# Designing a minibinder against a hemerythrin domain-containing protein

We start with a 73-residue minibinder that lays two helices against a hemerythrin domain-containing protein from Comamonadaceae.

Here is the target: MSDVVPPSHPSSTVNGITRTHGDIIAHLFDLAGLSTSAPLDAAARALAERAIDFFDRTMLAHHGAEEQHLFPAVLALAIDGAEREYVQALVSQLTEEHRKIEALWTELAQRLRLLIQGGTSPATDERIQRLVLDYGDHATREESELLPLCHAILQRAPESKQTQALLAMHREASD

And here is the starting binder: MKQEEIIELAEFIKIRYPRFQMFVPLFQKLLKKSGDSDSEETEEEAERVAKQIINDFEIIIYLIEALIEAEKE

Computed backbone of the complex, before any changes:
Amino acid sequence: MSDVVPPSHPSSTVNGITRTHGDIIAHLFDLAGLSTSAPLDAAARALAERAIDFFDRTMLAHHGAEEQHLFPAVLALAIDGAEREYVQALVSQLTEEHRKIEALWTELAQRLRLLIQGGTSPATDERIQRLVLDYGDHATREESELLPLCHAILQRAPESKQTQALLAMHREASD
Amino acid sequence: MKQEEIIELAEFIKIRYPRFQMFVPLFQKLLKKSGDSDSEETEEEAERVAKQIINDFEIIIYLIEALIEAEKE
């Protein structure tokens, strides 16, 4: 209940992560709207092609930026003891979720490519729904559990090289 | 409050609200399916989506309150 991320200076980094989650989820819901029991029409193929291009570029980059930059920065700045232990456990769980989600996407993308080529792919609807649910859980965990910690920790060290590097990355990503 | 911070608050709401709208029909679909099939897995899926809806709603309320407080300054 008190997990809401307050808007502030470091929250521009948090906003960028939340925007990326929203974009990913929107593409998943677009895919969920496809009728995959019959061959895809031209509009459905174009939608699936755009989703594949978006996910292949954006999901890996997003997970990579979190794992290579955000997670290490928050861990480095976390207070020894309970805060660091909690951050470490949460980061480990989120990283495992990244691998599972990436594997689900890889398998789904192969199914979508078969449909785009005019073939068939049984259970594609079920795979899409599975990814919608799993990504929704993942995004919610980051936004409700990790991002409040990120905000609090980065706000305590606004001049740190870690905080400044994250703010610079956010500015480039958001235009 | 700076204009940039106001814009960031508005962006949070704009991102959260469409997601909230997408999950509501999914929740309704899963609830109906759960009642029809008596499936523990479908019931758990509905509960997962309900949690996501509640989290987005609470965040939207928090952000609206922050915008109201910023306007008073």

The binder's first helix runs along the target's helical stretch from N15 to F29 and reaches target E143. Its second helix meets target L133 to T140 and the loop near the target's N-terminus. Every structure and outcome here is computed from a modelled interface, and none is measured. Each edit changes a binder residue in the current lead, the best design so far.

## 1. N55→Y

Binder N55, on the second helix, rests against target T140. Summary for N55→Y: a predicted improvement, so this candidate becomes the current lead.

Tyrosine keeps T140, extends to target E143 and S144, and hydrogen-bonds to E143. Binder Q52 also gains a hydrogen bond to the backbone of target G136. The ring probably helps by covering surface that asparagine cannot reach.

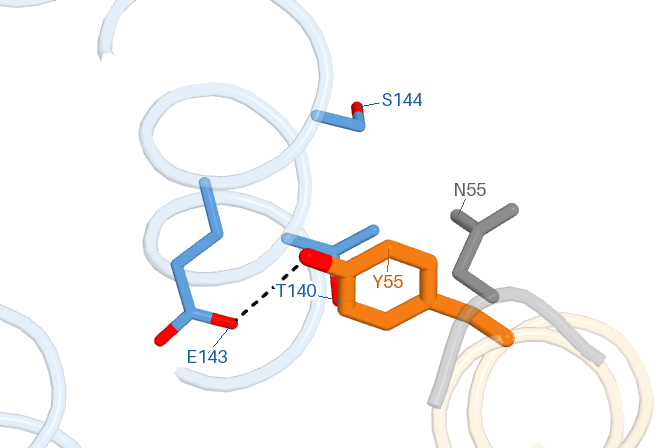
N55→Y beside target T140, E143 and S144, with the old side chain gray, the new one orange and target residues blue, as in every close-up. These views use one predicted model apiece and draw its polar contacts as dashes; the text follows the consensus of the predictions, so the two can differ.

## 2. L26→F

Binder L26, on the first helix, contacts target F29 and Q129. Computationally, the binder carrying L26→F binds far less favorably than the current lead.

Phenylalanine adds target V132 and L133, but binder Q52 and Y55 both lose hydrogen bonds. Perhaps making room for the ring disturbs the second helix's fit.

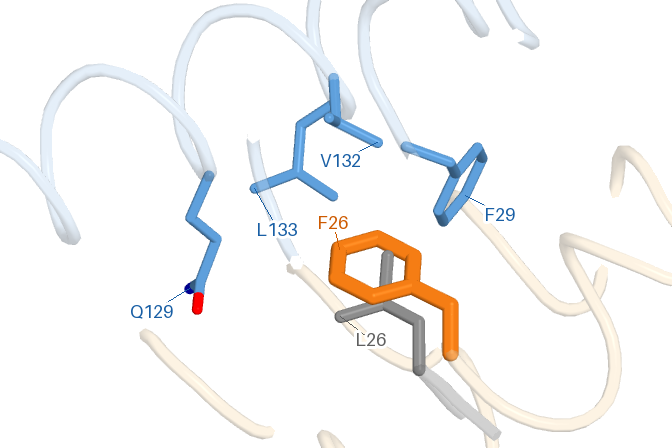
L26→F with target F29, Q129, V132 and L133.

## 3. I15→N

Binder I15, on the first helix, lies against target R19. The predicted affinity of the I15→N variant comes out far behind the current lead.

Asparagine only grazes R19, and binder Y55 loses its bond to target E143. Arginine has a long, greasy stem, which a small polar residue probably covers poorly.

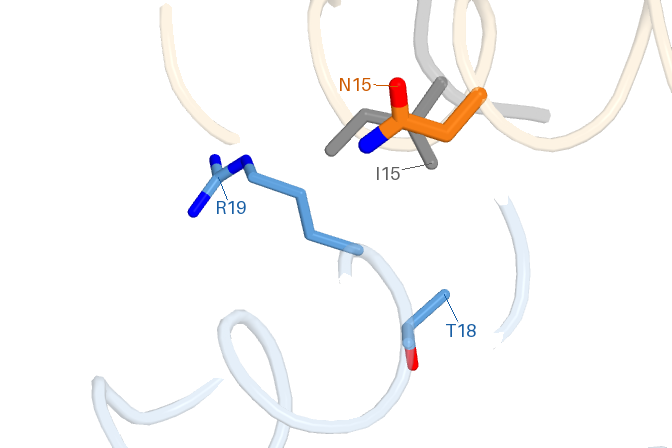
I15→N with target T18 and R19.

## 4. L26→V

Back to binder L26 and its neighbors, target F29 and Q129. Summary for L26→V: a large predicted setback.

This candidate has no reliable placement on the target, so we cannot read its contacts. With both a larger and a smaller residue faring badly, the site seems to need leucine's size and shape.

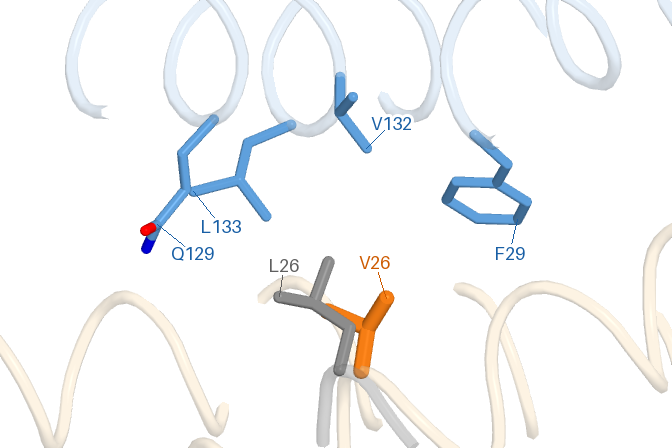
L26→V with target F29, Q129, V132 and L133.

## 5. E8→R

Binder E8, early in the first helix, just brushes target N15. Computationally, E8→R binds much less favorably than the current lead.

Arginine hydrogen-bonds to the backbone of target P7 and touches P10. Those gains don't explain the result, though the reversed charge or added length may be unwelcome here.

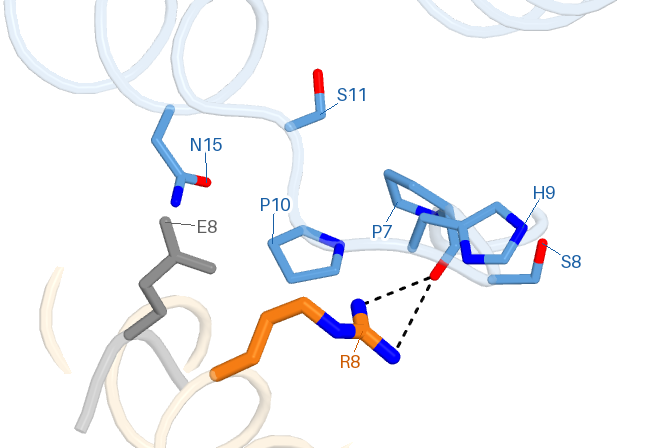
E8→R with target P7 through S11 and N15.

## 6. R19→W

Binder R19, on the first helix, leans on target I25 and forms a salt bridge with E143. With R19→W, predicted affinity falls far behind the current lead.

The complex has no well-defined arrangement. Tryptophan cannot pair with a negative charge as arginine does, and its rigid rings may also fit poorly.

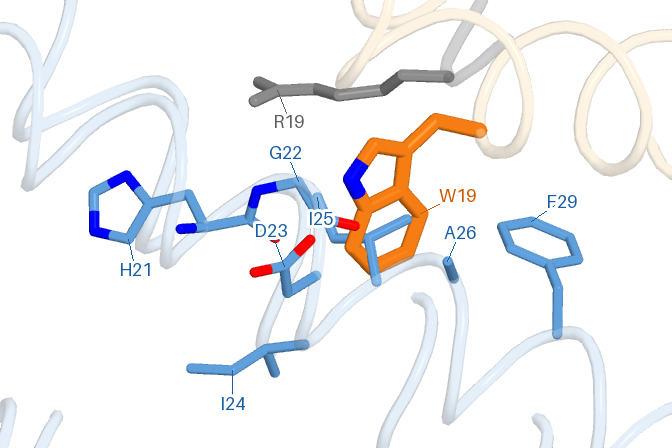
R19→W laid onto the earlier design's pose, with target H21 through A26 and F29.

## 7. Q52→K

Binder Q52, on the second helix, hydrogen-bonds to target D137, T140 and the backbone of G136. Summary for Q52→K: a predicted setback.

Lysine stays against G136 and forms a salt bridge with D137, but glutamine's hydrogen bonds go, as does binder Y55's bond to target E143. An amide both donates and accepts hydrogen bonds, which may suit this polar patch better than a charge.

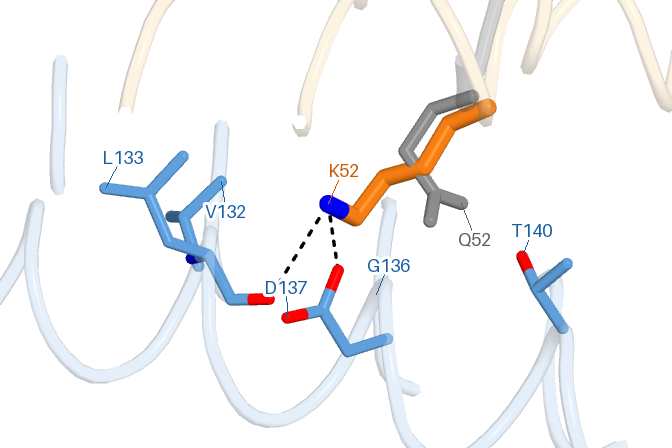
Q52→K with target V132, L133, G136, D137 and T140.

## 8. I59→Y

Binder I59, on the second helix, has no consistent target contact in the current lead. Computationally, the binder carrying I59→Y binds less favorably.

Tyrosine reaches target P6, and binder E11 gains a salt bridge with target R19, while binder Y55 loses its bond to target E143. These mixed changes offer no clear explanation.

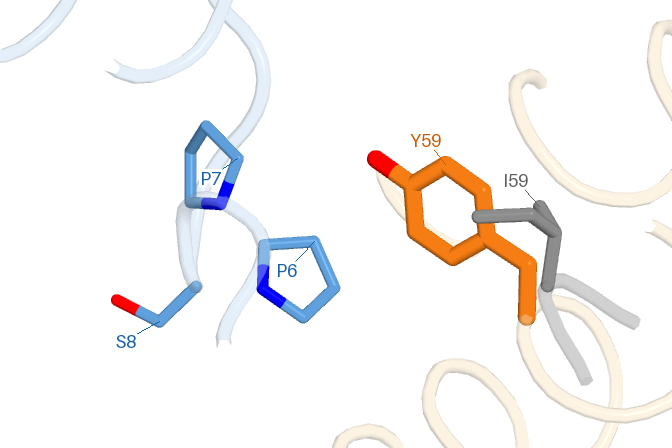
I59→Y with target P6, P7 and S8.

## 9. R48→A

Binder R48, on the second helix, forms salt bridges with target D134 and D137, lies against L133 and hydrogen-bonds to its backbone. The modelled affinity of the R48→A variant comes out far behind the current lead.

No dependable binding position emerges. Alanine has neither the charge nor the reach for that network, which suggests that arginine anchors this helix.

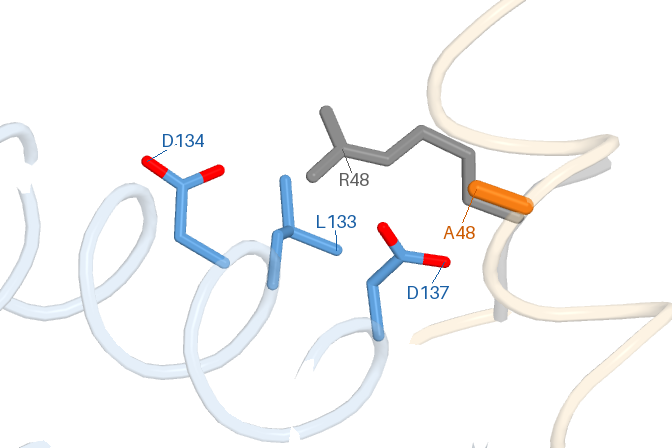
R48→A with target L133, D134 and D137.

## 10. E5→Q

Binder E5, near the start of the first helix, makes no lasting contact with the target. Summary for E5→Q: a neutral change in the prediction, and the current lead stays.

Glutamine finds no steady partner either, so the charge here probably matters little.

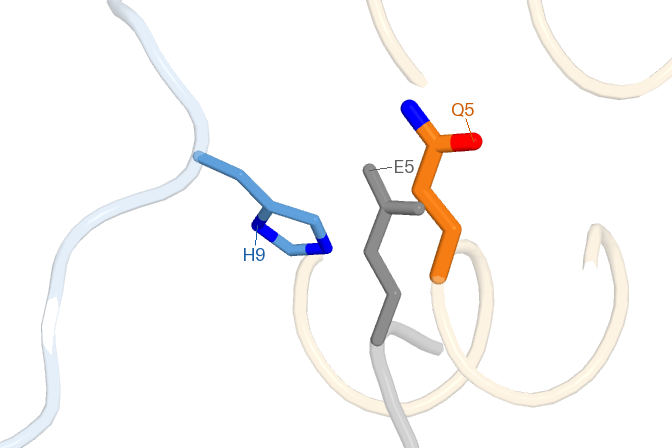
E5→Q with target H9.

## 11. M22→V

Binder M22, on the first helix, sits against target A26 and F29. Computationally, M22→V binds far less favorably than the current lead.

The model leaves this candidate's position uncertain. Valine is hydrophobic too, but short and branched, and probably cannot follow the surface as flexible methionine does.

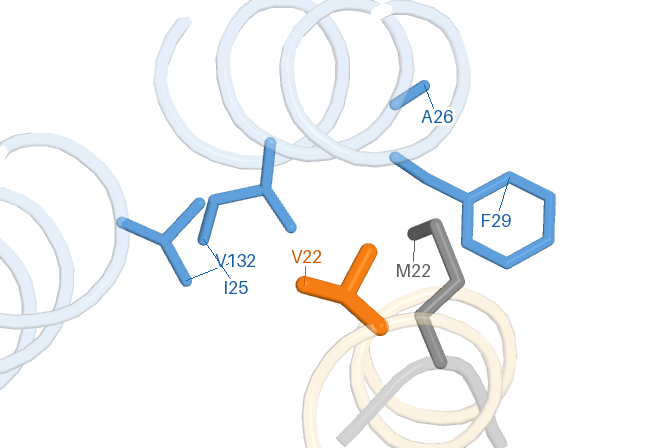
M22→V with target I25, A26, F29 and V132.

## 12. E45→W

Binder E45, on the second helix, touches target L133. The predicted affinity of the E45→W variant comes out far ahead, and it becomes the current lead, with Y55 retained.

Tryptophan covers both target L133 and Q129, and a broad ring likely suits that leucine better than a carboxylate does. Contacts shift elsewhere too: binder L9 and F12 pick up target H9, and F12 trades target N15 for E143. Binder F23 leaves target I25, and binder Q52 loses its bond to target G136.

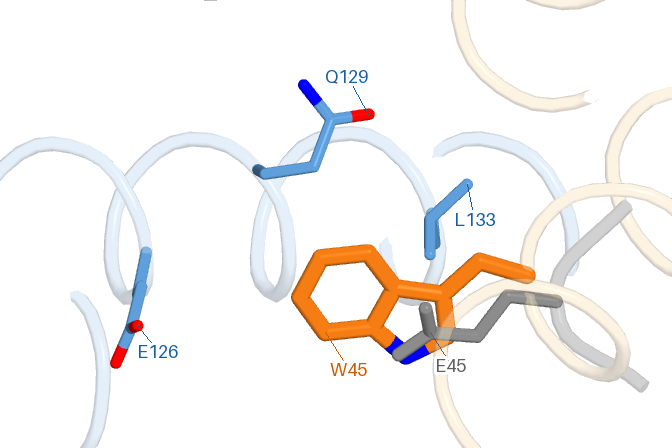
E45→W with target E126, Q129 and L133.

## 13. L26→F

With W45 in place, binder L26 still touches target F29 and Q129. Summary for L26→F in this setting: a large predicted setback.

This time the binder's placement is unresolved. Phenylalanine fares badly in both backgrounds, which strengthens the inference that this site has little room for it.

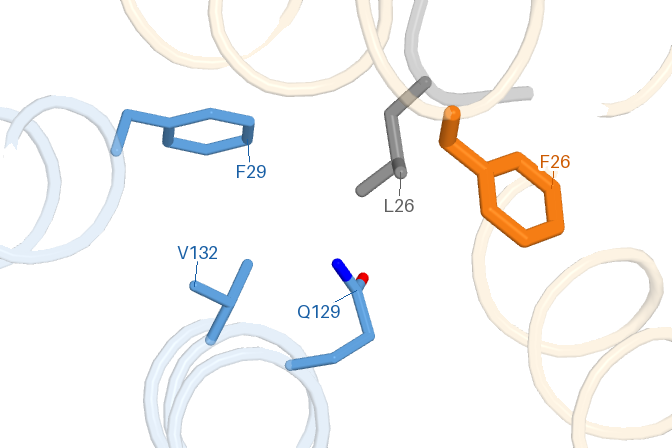
L26→F laid onto the earlier design's pose, with target F29, Q129 and V132.

## 14. R16→Y

Binder R16, on the first helix, hydrogen-bonds to target T140 and forms a salt bridge with E143. Computationally, the binder carrying R16→Y binds less favorably than the current lead.

Tyrosine touches target T18 and hydrogen-bonds to E143, but the binder shifts, and its L9 and F12 lose target H9. A neutral hydroxyl is probably an incomplete substitute for the charge pair.

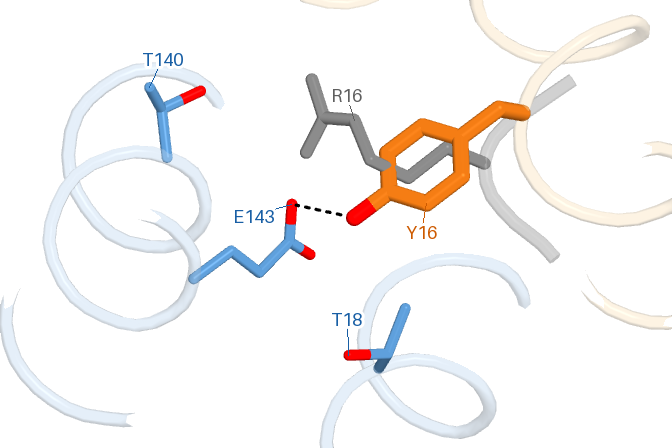
R16→Y with target T18, T140 and E143.

## 15. Q52→L

Binder Q52 now hydrogen-bonds to target D137 and T140. With Q52→L, expected affinity lands far behind the current lead.

We get no trustworthy model of the complex. Leucine's side chain cannot hydrogen-bond at all, so together with lysine it points to a preference for glutamine's amide.

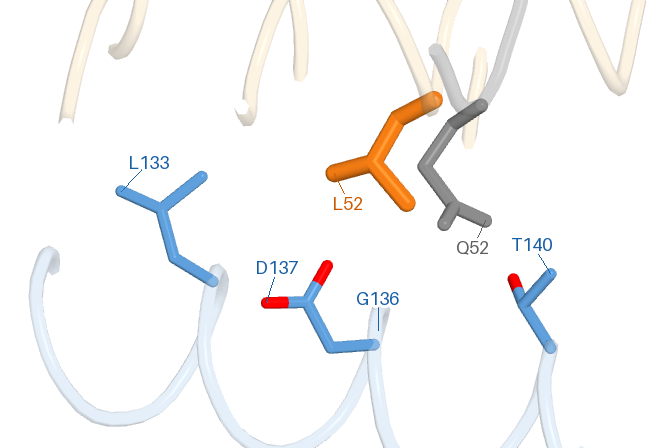
Q52→L with target L133, G136, D137 and T140.

## 16. M22→F

We return to binder M22, against target A26 and F29. Summary for M22→F: a large predicted setback.

The binder's position cannot be pinned down. Neither valine nor a rigid ring replaces methionine, so shape and flexibility seem to count here as well as hydrophobicity.

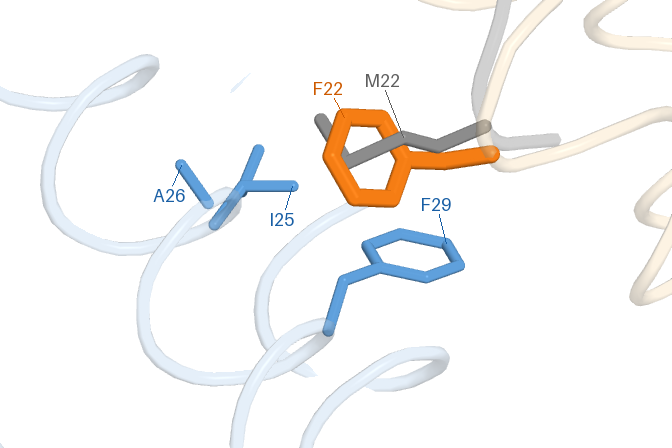
M22→F laid onto the earlier design's pose, with target I25, A26 and F29.

## 17. E8→D

Binder E8 now rests against target S11. Computationally, E8→D binds comparably to the current lead, which stays in place.

Aspartate keeps S11 and hydrogen-bonds to the side chain and backbone of target S12. Binder E11 gains a salt bridge with target R19, while binder L26 loses target Q129. Either acid seems acceptable here, in contrast to arginine.

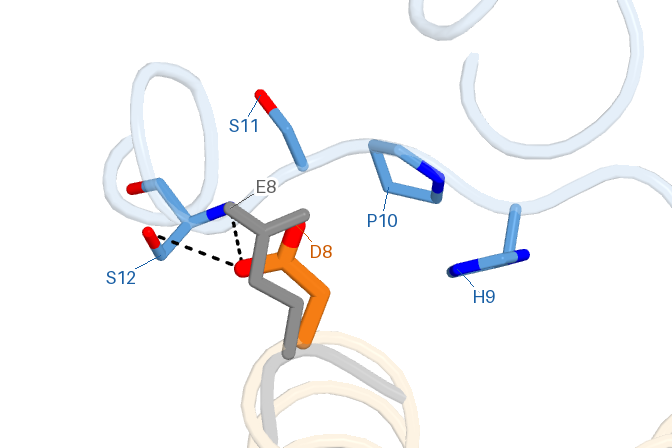
E8→D with target H9, P10, S11 and S12.

## What this target wants

The best design overall is candidate 12, carrying N55→Y and E45→W. It is predicted to bind far better than the start, with a confidently modelled interface.

Here is its sequence: MKQEEIIELAEFIKIRYPRFQMFVPLFQKLLKKSGDSDSEETEEWAERVAKQIIYDFEIIIYLIEALIEAEKE

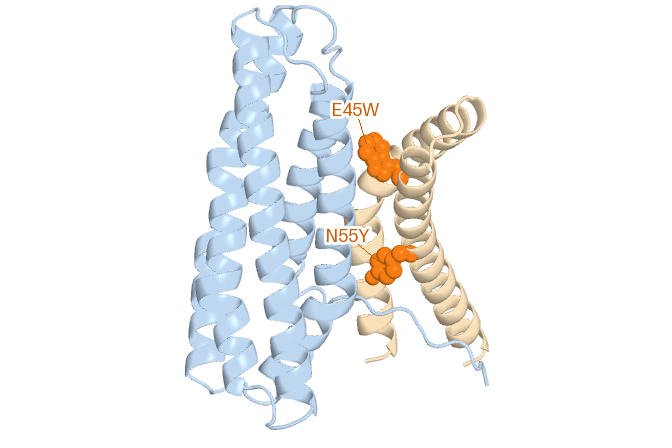
The final complex, with the target pale blue, the binder pale orange and the side chains that differ from the start as orange spheres.

The predictions favor aromatic residues at two places on the binder's second helix. W45 covers target Q129 and L133. Y55 covers target T140 and S144, and in the final model its hydrogen bond goes to the backbone of target S8 instead of E143.

They also favor keeping the polar anchors: binder R48 at target D134 and D137, binder R16 and R19 at target E143, and binder Q52 at target D137 and T140. The first helix needs well-fitted hydrophobic residues, with binder I15 against target R19, and binder M22 and L26 against target F29.

By these predictions, avoid resizing binder M22 or L26, putting a small polar residue at I15, replacing the anchors, or adding arginine at binder position 8 or tyrosine at 59. There is some freedom at the edge, where binder position 5 accepts glutamine and position 8 accepts aspartate. Added contacts alone are a poor guide, since several candidates gain them and are still predicted to bind less well.